**Scientist:** The surface this binder is to cover is a patch of strands, bordered by loops and helices, on the Microcin J25-processing protein McjB C-terminal domain-containing protein from Sphingobium.

The target sequence is: MLSLDLFGAPTARCGDGVVTLDFEADAYSCHYDPVDHGWEVGAEPRLPIWREPEAPDDRLEAGDRRLFMRAWCAALPSFFRKPIRSLMIEAMHLGQAPFRRSAASAHDLAARFERMNLYLPYRASCLLRAYALLHYLSYHGRSADWVIGVQLFPFRAHCWLAIDDMLIGERVHLIEDYVPIFRLRQS

The starting minibinder, 90 residues long, is: MARRFRARVGDVRIEVEAGEREVVARIRYPDGSVEEIIVLLYPDGRAAPDAIFRGRLAENAPSPLPGMDSPEAAARELLRQVAEALEERR

The two are predicted to dock like this:
Amino acid sequence: MLSLDLFGAPTARCGDGVVTLDFEADAYSCHYDPVDHGWEVGAEPRLPIWREPEAPDDRLEAGDRRLFMRAWCAALPSFFRKPIRSLMIEAMHLGQAPFRRSAASAHDLAARFERMNLYLPYRASCLLRAYALLHYLSYHGRSADWVIGVQLFPFRAHCWLAIDDMLIGERVHLIEDYVPIFRLRQS
Amino acid sequence: MARRFRARVGDVRIEVEAGEREVVARIRYPDGSVEEIIVLLYPDGRAAPDAIFRGRLAENAPSPLPGMDSPEAAARELLRQVAEALEERR
């Protein structure tokens, strides 16, 4: 898996192109760089095989709606005021928060979160949704890794949460063609 | 004076400016956020296959534009690709 490098410029190869994520510039750089591959042993890294929970329990418990709203109230001001690197640093701090651990698993909590999201009139970007979900998980004593993936031809970027190879609040078919370029570990 | 091309998709505004060294698309969302897509130009004015995407993960990014013969052609194609991507999202 990719290592944390918030102060560098992580890169990923996507076929005949290379993508660089520059947290300082808050930008991706993409360039065509076809590999001369006749006999090369440096085959492209295999894409991860992601999994999703088979039957997450999305039934709400007392207080879940309040914590849901708290998560969005905490996430929205920071998201629009801070660069992505600062959001990632805040996410590491959320993983260390001293909240009592819920009996519910992270994937059950994510299912509750997504169910409650259906009532919002606003469609959040993947980055905002992931950041808000991290807040919600932290209130239940849970955490997850924040993964950024890219694809090329055409360029697209997406992010999601994961624990090991288990997706948290995300579907395999939506992200299986993305190459991870950065992963914020919460271990 | 740089050439400029504009379009709207719903409440999202797109402006593409063809300059001497680069073509820049700016996508302005109703919430005030902005995404930028910068296509670099060779010295002879052809579009390079390199691009820079700024903003919140640039989910509306187009394909690289190799082989466009002029900044104006690259700007029109970039506008078309951005507008199409936004229409697909509704």

What do we have to go on?

**Colleague:** Every structure and every effect on binding is computed, with nothing measured. Each design edits the binder that is the running best. At first that is the starting design, which has no reliable placement on the target.

**Scientist:** Is changing Arg54 to Tyr in the fifth strand, with Arg56 to Asn in the following loop, harmful or helpful?

**Colleague:** Harmful, the prediction suggests. Two positive charges go, but neither version has a dependable position, so contacts cannot explain the loss.

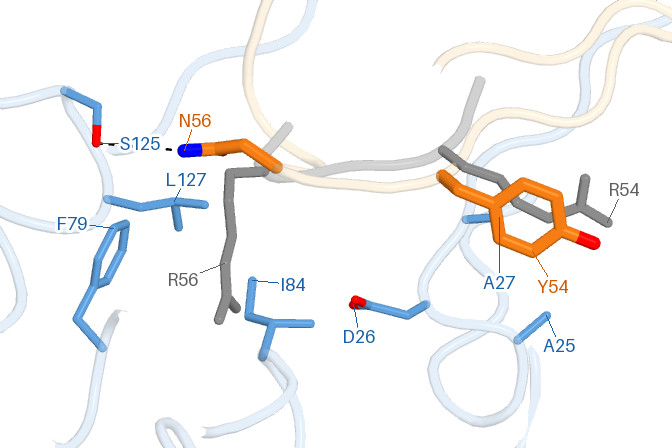
Arg54 to Tyr and Arg56 to Asn, with old side chains gray, new ones orange, and target residues including Asp26, Ala27 and Phe79 blue. These views use one predicted model apiece and draw its polar contacts as dashes; the text counts only contacts that most of the models share.

**Scientist:** Do Gly55 to Ala and Leu57 to Gln, both in that loop, weaken or strengthen the association?

**Colleague:** They weaken it, as modelled. The loop gives up a flexible residue and a hydrophobic one, though with placement still uncertain, neither can be blamed.

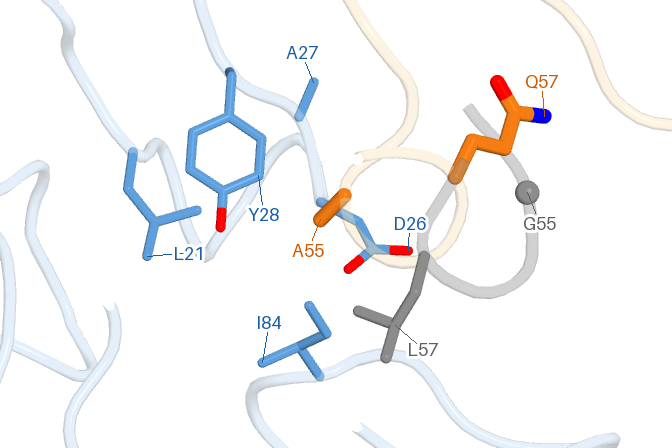
Gly55 to Ala and Leu57 to Gln near target Asp26 and Tyr28, with the old binder overlaid on the new pose.

**Scientist:** Would you label Phe53 to Ser, in the fifth strand, a gain, a loss or neutral?

**Colleague:** A predicted loss. There are no trustworthy contacts to compare, but this edit stands alone, suggesting that the large aromatic ring offers something a small polar group cannot.

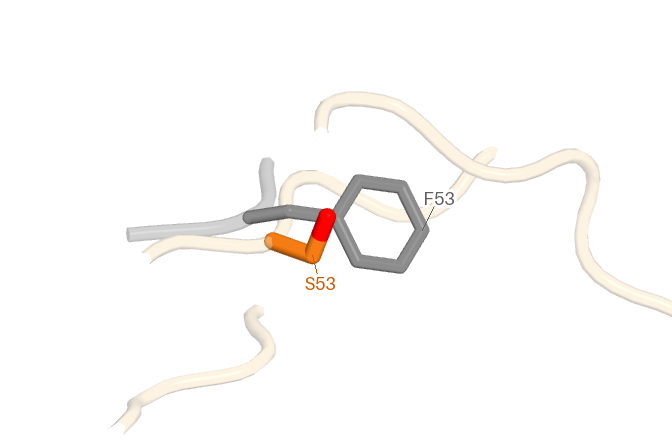
Phe53 to Ser, with the old binder overlaid on the new pose.

**Scientist:** Is Leu40 to Gly in the fourth strand, with Phe53 to Pro, an improvement over the running best?

**Colleague:** No, it is computed to be a step backward. Glycine and proline both tend to suit strands poorly, but the binding geometry stays unresolved, and so does the cause.

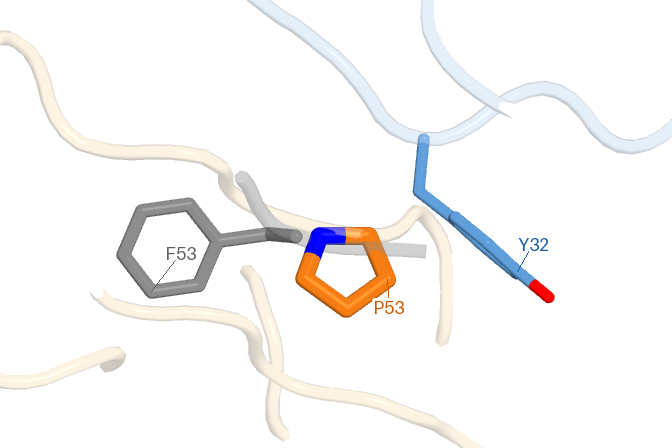
Phe53 to Pro near target Tyr32, with the old binder overlaid on the new pose.

**Scientist:** Does Arg89 to Tyr, in the binder's helix, harm or help?

**Colleague:** It is expected to harm binding. An aromatic ring replaces a charge near the chain's end, with no credible contacts to say why that matters.

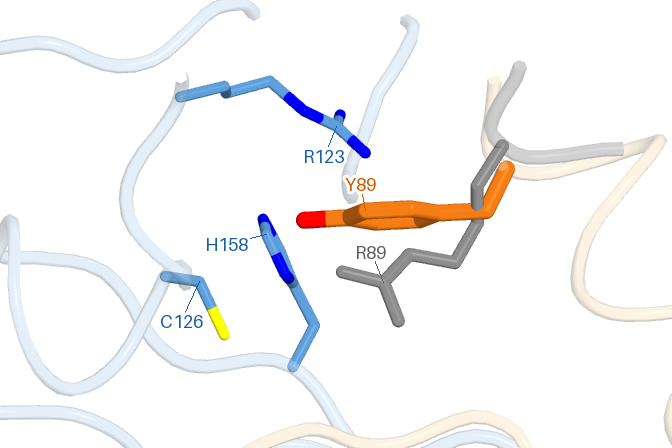
Arg89 to Tyr near target Arg123, Cys126 and His158, with the old binder overlaid on the new pose.

**Scientist:** Does the loop edit Ala61 to Pro weaken or strengthen the association?

**Colleague:** It weakens the predicted association. Proline may restrict the loop unfavorably, but neither version docks convincingly. The starting design remains the running best.

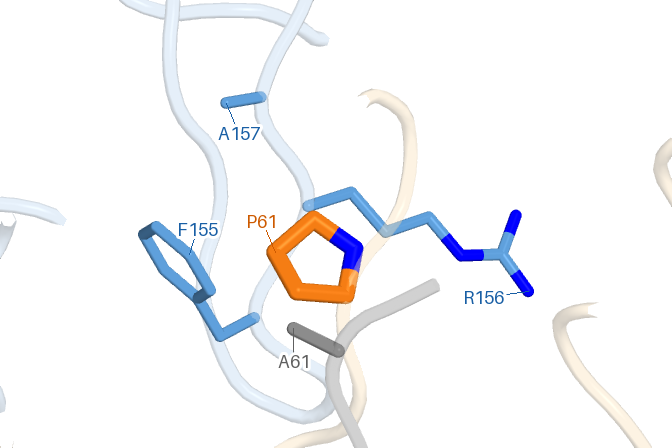
Ala61 to Pro beside target Phe155, Arg156 and Ala157.

**Scientist:** And Pro62 to Val, next along the loop: gain, loss or neutral?

**Colleague:** A predicted gain. The previously unplaced binder now has a defined position, with Val62 hydrogen bonded to target Phe155, backbone to backbone. Replacing proline frees the backbone and restores its amide hydrogen, which may permit that pairing. This design becomes the running best.

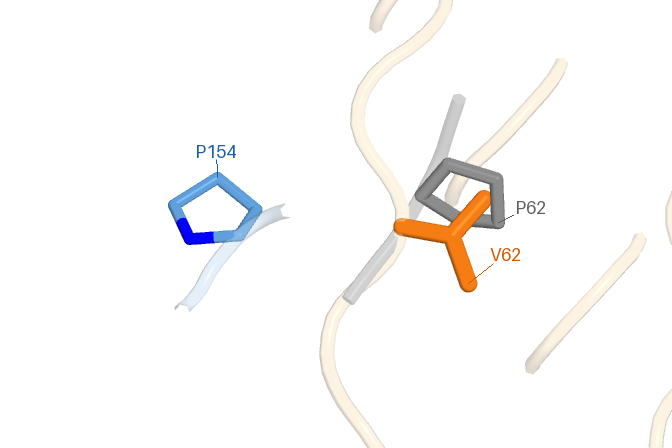
Pro62 to Val beside target Pro154.

**Scientist:** Does Arg21 to Asp, in another loop, together with Phe53 to Pro, improve on it?

**Colleague:** No, the prediction is a large step backward. In the running best, Arg21 has no persistent target contact, while Phe53 rests against target Cys30 and Phe155 and shares a backbone hydrogen bond with target Tyr28. The variant loses its defined position. Proline removes both the ring and the amide hydrogen, a plausible cause, though the edits are not separated.

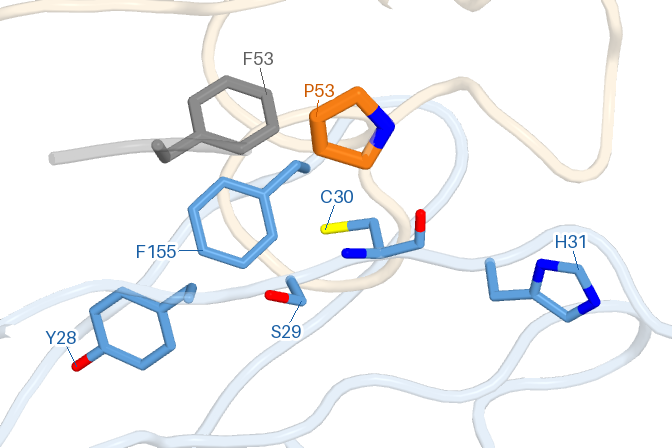
Phe53 to Pro near target Tyr28, Cys30 and Phe155, with the variant overlaid on the earlier pose.

**Scientist:** Are the loop edits Asn60 to Asp and Val62 to Asn harmful or helpful?

**Colleague:** Very harmful, by prediction. Asn60 only grazes target Phe155, and Val62 bonds to its backbone; after the edits, placement is uncertain. Asparagine could still make that backbone bond, so added charge and polarity beside an aromatic patch may be the trouble.

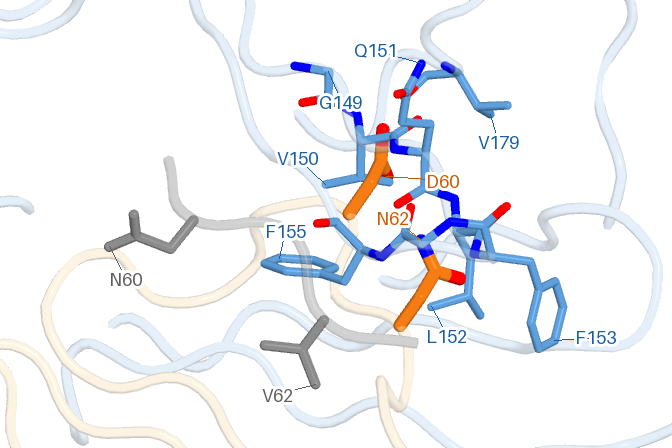
Asn60 to Asp and Val62 to Asn near target Phe153, Pro154 and Phe155, with the variant overlaid on the earlier pose.

**Scientist:** Does Ile52 to Tyr in the fifth strand, with Pro64 to Tyr in the loop, weaken or strengthen binding?

**Colleague:** It greatly weakens modelled binding. Ile52 skims target Ala27, Tyr28 and Ser29, and Pro64 lies against target Phe153. The variant has no dependable position, perhaps because the rings crowd the interface or the loop loses proline's rigidity.

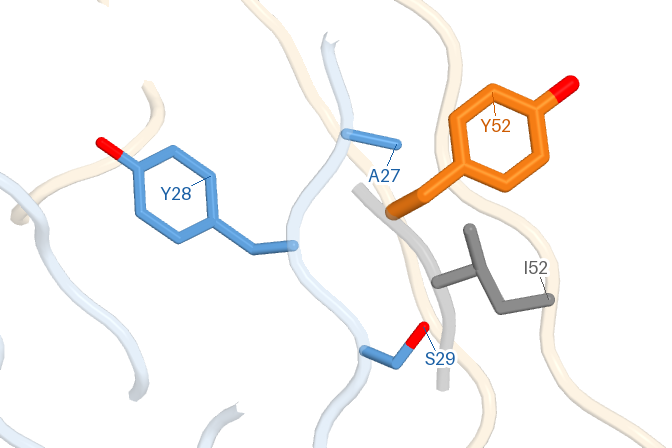
Ile52 to Tyr near target Ala27, Tyr28 and Ser29, with the variant overlaid on the earlier pose.

**Scientist:** How would you label Phe53 to Met with Val62 to Ile: gain, loss or neutral?

**Colleague:** A computed loss. Both positions stay hydrophobic, yet the packing at 53 and the backbone bonds to target Tyr28 and Phe155 can no longer be assigned reliably. Shape may matter as well as greasiness, at one position or both.

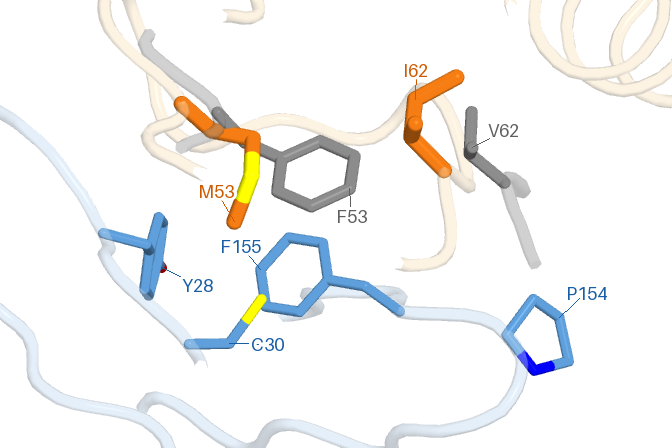
Phe53 to Met and Val62 to Ile beside target Tyr28, Cys30, Pro154 and Phe155.

**Scientist:** Is Tyr42 to Leu, in a loop, an improvement over the running best?

**Colleague:** No, it is predicted to be on par. Neither side chain keeps contact with the target. Elsewhere, binder Pro49 gains a backbone hydrogen bond with target Tyr32, without evident benefit, and the edit is not kept.

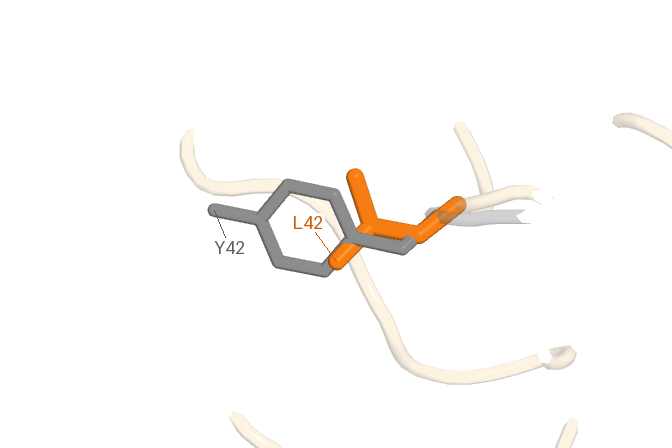
Tyr42 to Leu in the binder.

**Scientist:** Is Phe53 to Glu with Arg54 to His, both in the fifth strand, harmful or helpful?

**Colleague:** Severely harmful, the prediction suggests. Beforehand, Phe53 nestles against target Cys30 and Phe155, and Arg54 against target Ala27; afterward, the binder cannot be placed reliably. Burying a carboxylate in that nonpolar spot is probably costly, although His54 may contribute.

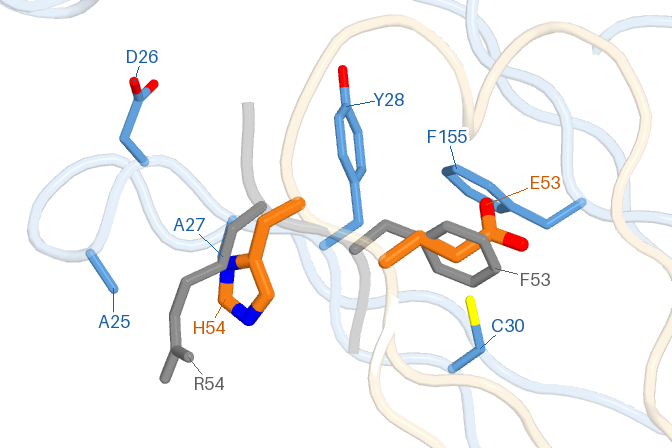
Phe53 to Glu and Arg54 to His near target Ala27, Cys30 and Phe155, with the variant overlaid on the earlier pose.

**Scientist:** Do Ile52 to Phe in that strand and Ser63 to Tyr in the loop weaken or strengthen the association?

**Colleague:** They weaken it sharply, as computed. Ile52 lightly meets the target strand around Tyr28, and Ser63 brushes target Pro154. With the rings added, the fit becomes uncertain, so light contact need not mean spare room.

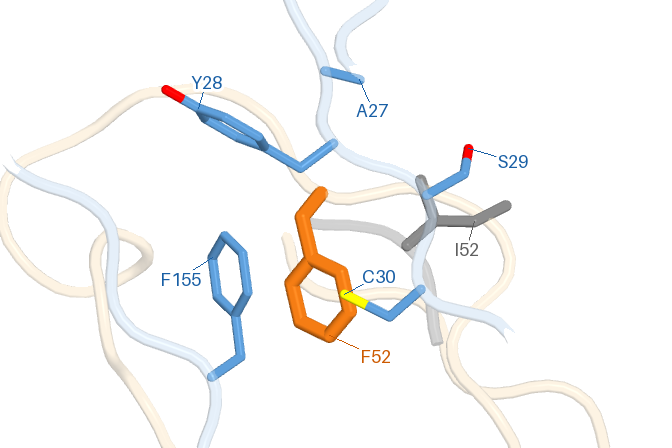
Ile52 to Phe near target Ala27, Tyr28 and Ser29, with the variant overlaid on the earlier pose.

**Scientist:** Is the loop edit Glu59 to Tyr a gain, a loss or neutral?

**Colleague:** Neutral, by prediction. Glu59 grazes target Ser125 and Cys126, whereas Tyr59 grazes target Ala157, and binder Leu57 loses its packing against target Cys159. Trading marginal contacts seems to change little, and Glu59 stays.

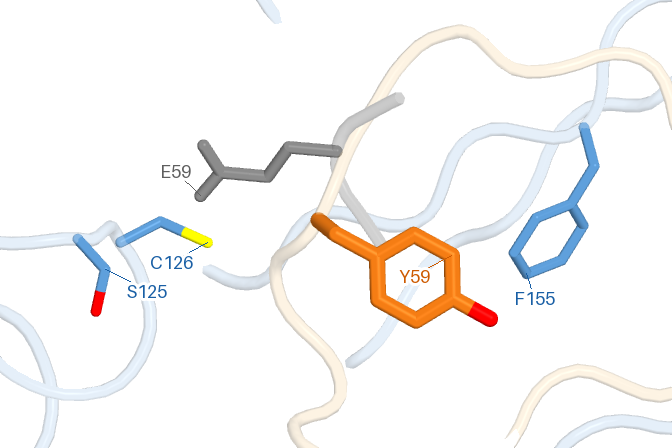
Glu59 to Tyr beside target Ser125, Cys126 and Phe155.

**Scientist:** Is Arg6 to Glu in the first strand, with Leu40 to Pro in the fourth, an improvement over the running best?

**Colleague:** Yes, a large predicted improvement, and both edits are carried forward. Neither position holds a target contact before or after. Elsewhere, binder Glu59 gains a hydrogen bond to the backbone of target Cys126. Binder Pro49 trades packing against target Tyr32 for a backbone hydrogen bond with it, and settles against target Asp33.

The effect is presumably indirect, perhaps through the binder's fold, and neither edit can take sole credit. The Pro49 bond also appears with Tyr42 to Leu, so it is unlikely to explain the gain alone.

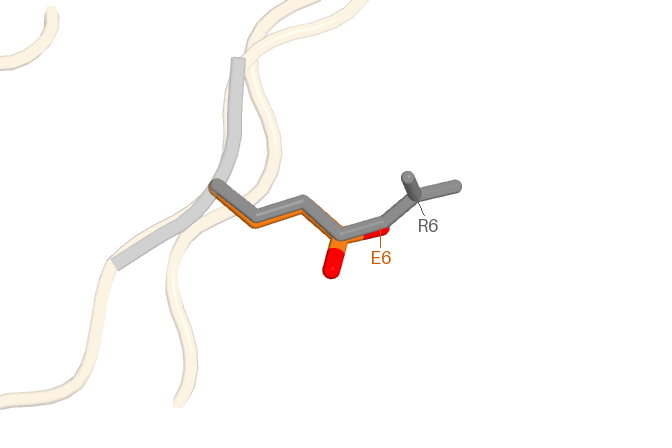
Arg6 to Glu in the binder.

**Scientist:** Are the loop edits Arg56 to Trp and Pro64 to Ile harmful or helpful?

**Colleague:** Very harmful, as modelled. In the running best, Arg56 hydrogen bonds to the backbones of target Phe79 and Lys82 and leans on Phe79, while Pro64 now meets target Tyr32. The variant has no reliable placement. Tryptophan cannot reproduce arginine's flexible array of hydrogen bond donors, and isoleucine may loosen the loop; either could be responsible.

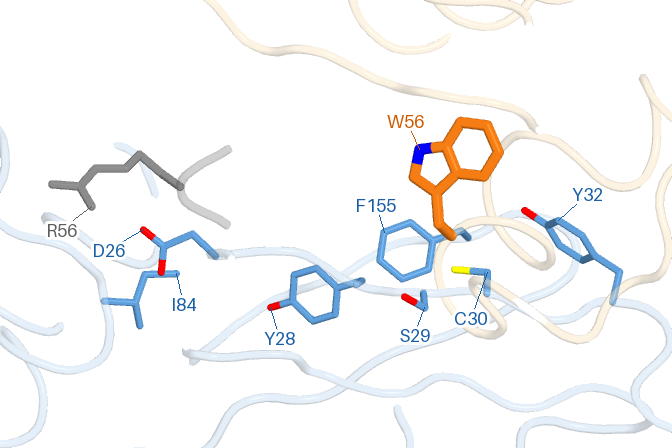
Arg56 to Trp with target residues including Asp26, Tyr28 and Ile84, with the variant overlaid on the earlier pose.

**Scientist:** Which design comes out best overall?

**Colleague:** The one carrying Arg6 to Glu, Leu40 to Pro and Pro62 to Val. It is predicted to bind far better than the start, with a confidently modelled interface.

Its sequence is: MARRFEARVGDVRIEVEAGEREVVARIRYPDGSVEEIIVPLYPDGRAAPDAIFRGRLAENAVSPLPGMDSPEAAARELLRQVAEALEERR

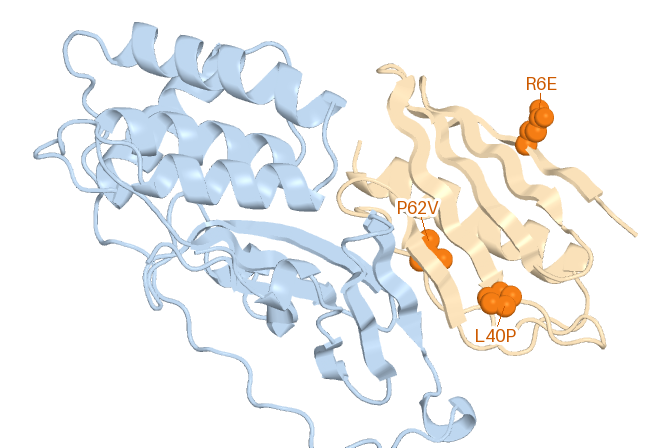
The whole final complex, with the target pale blue, the binder pale orange, and side chains that differ from the start as orange spheres.

**Scientist:** So what does this target want from a binder?

**Colleague:** The predictions favor backbone pairing. Binder Pro49, Ala51, Phe53 and Gly55 bond to target Tyr32, Cys30, Tyr28 and Asp26 respectively, and binder Val62 bonds to target Phe155. Valine is preferred to proline at 62.

Around that framework, they favor an aromatic ring at binder position 53, against target Cys30 and Phe155, and hydrophobic Leu57 among target Tyr28, Cys126, Leu127 and Ala157. Polar binder side chains add hydrogen bonds: Asp50 to target His31 and His37, Arg56 to the target backbone at Phe79 and Lys82, and Glu59 to that at Cys126. Asp50 is never varied, however, and position 59 tolerates tyrosine in an earlier design. Glu6 and Pro40 are favored as a pair, despite making no lasting target contact.

The predictions argue most directly against serine at binder position 53, proline at 61 or 62, and tyrosine at 89. Paired edits also suggest avoiding other replacements for Phe53, bulky rings at 52, 63 or 64, more polar residues at 57, 60 or 62, and the loss of Arg56.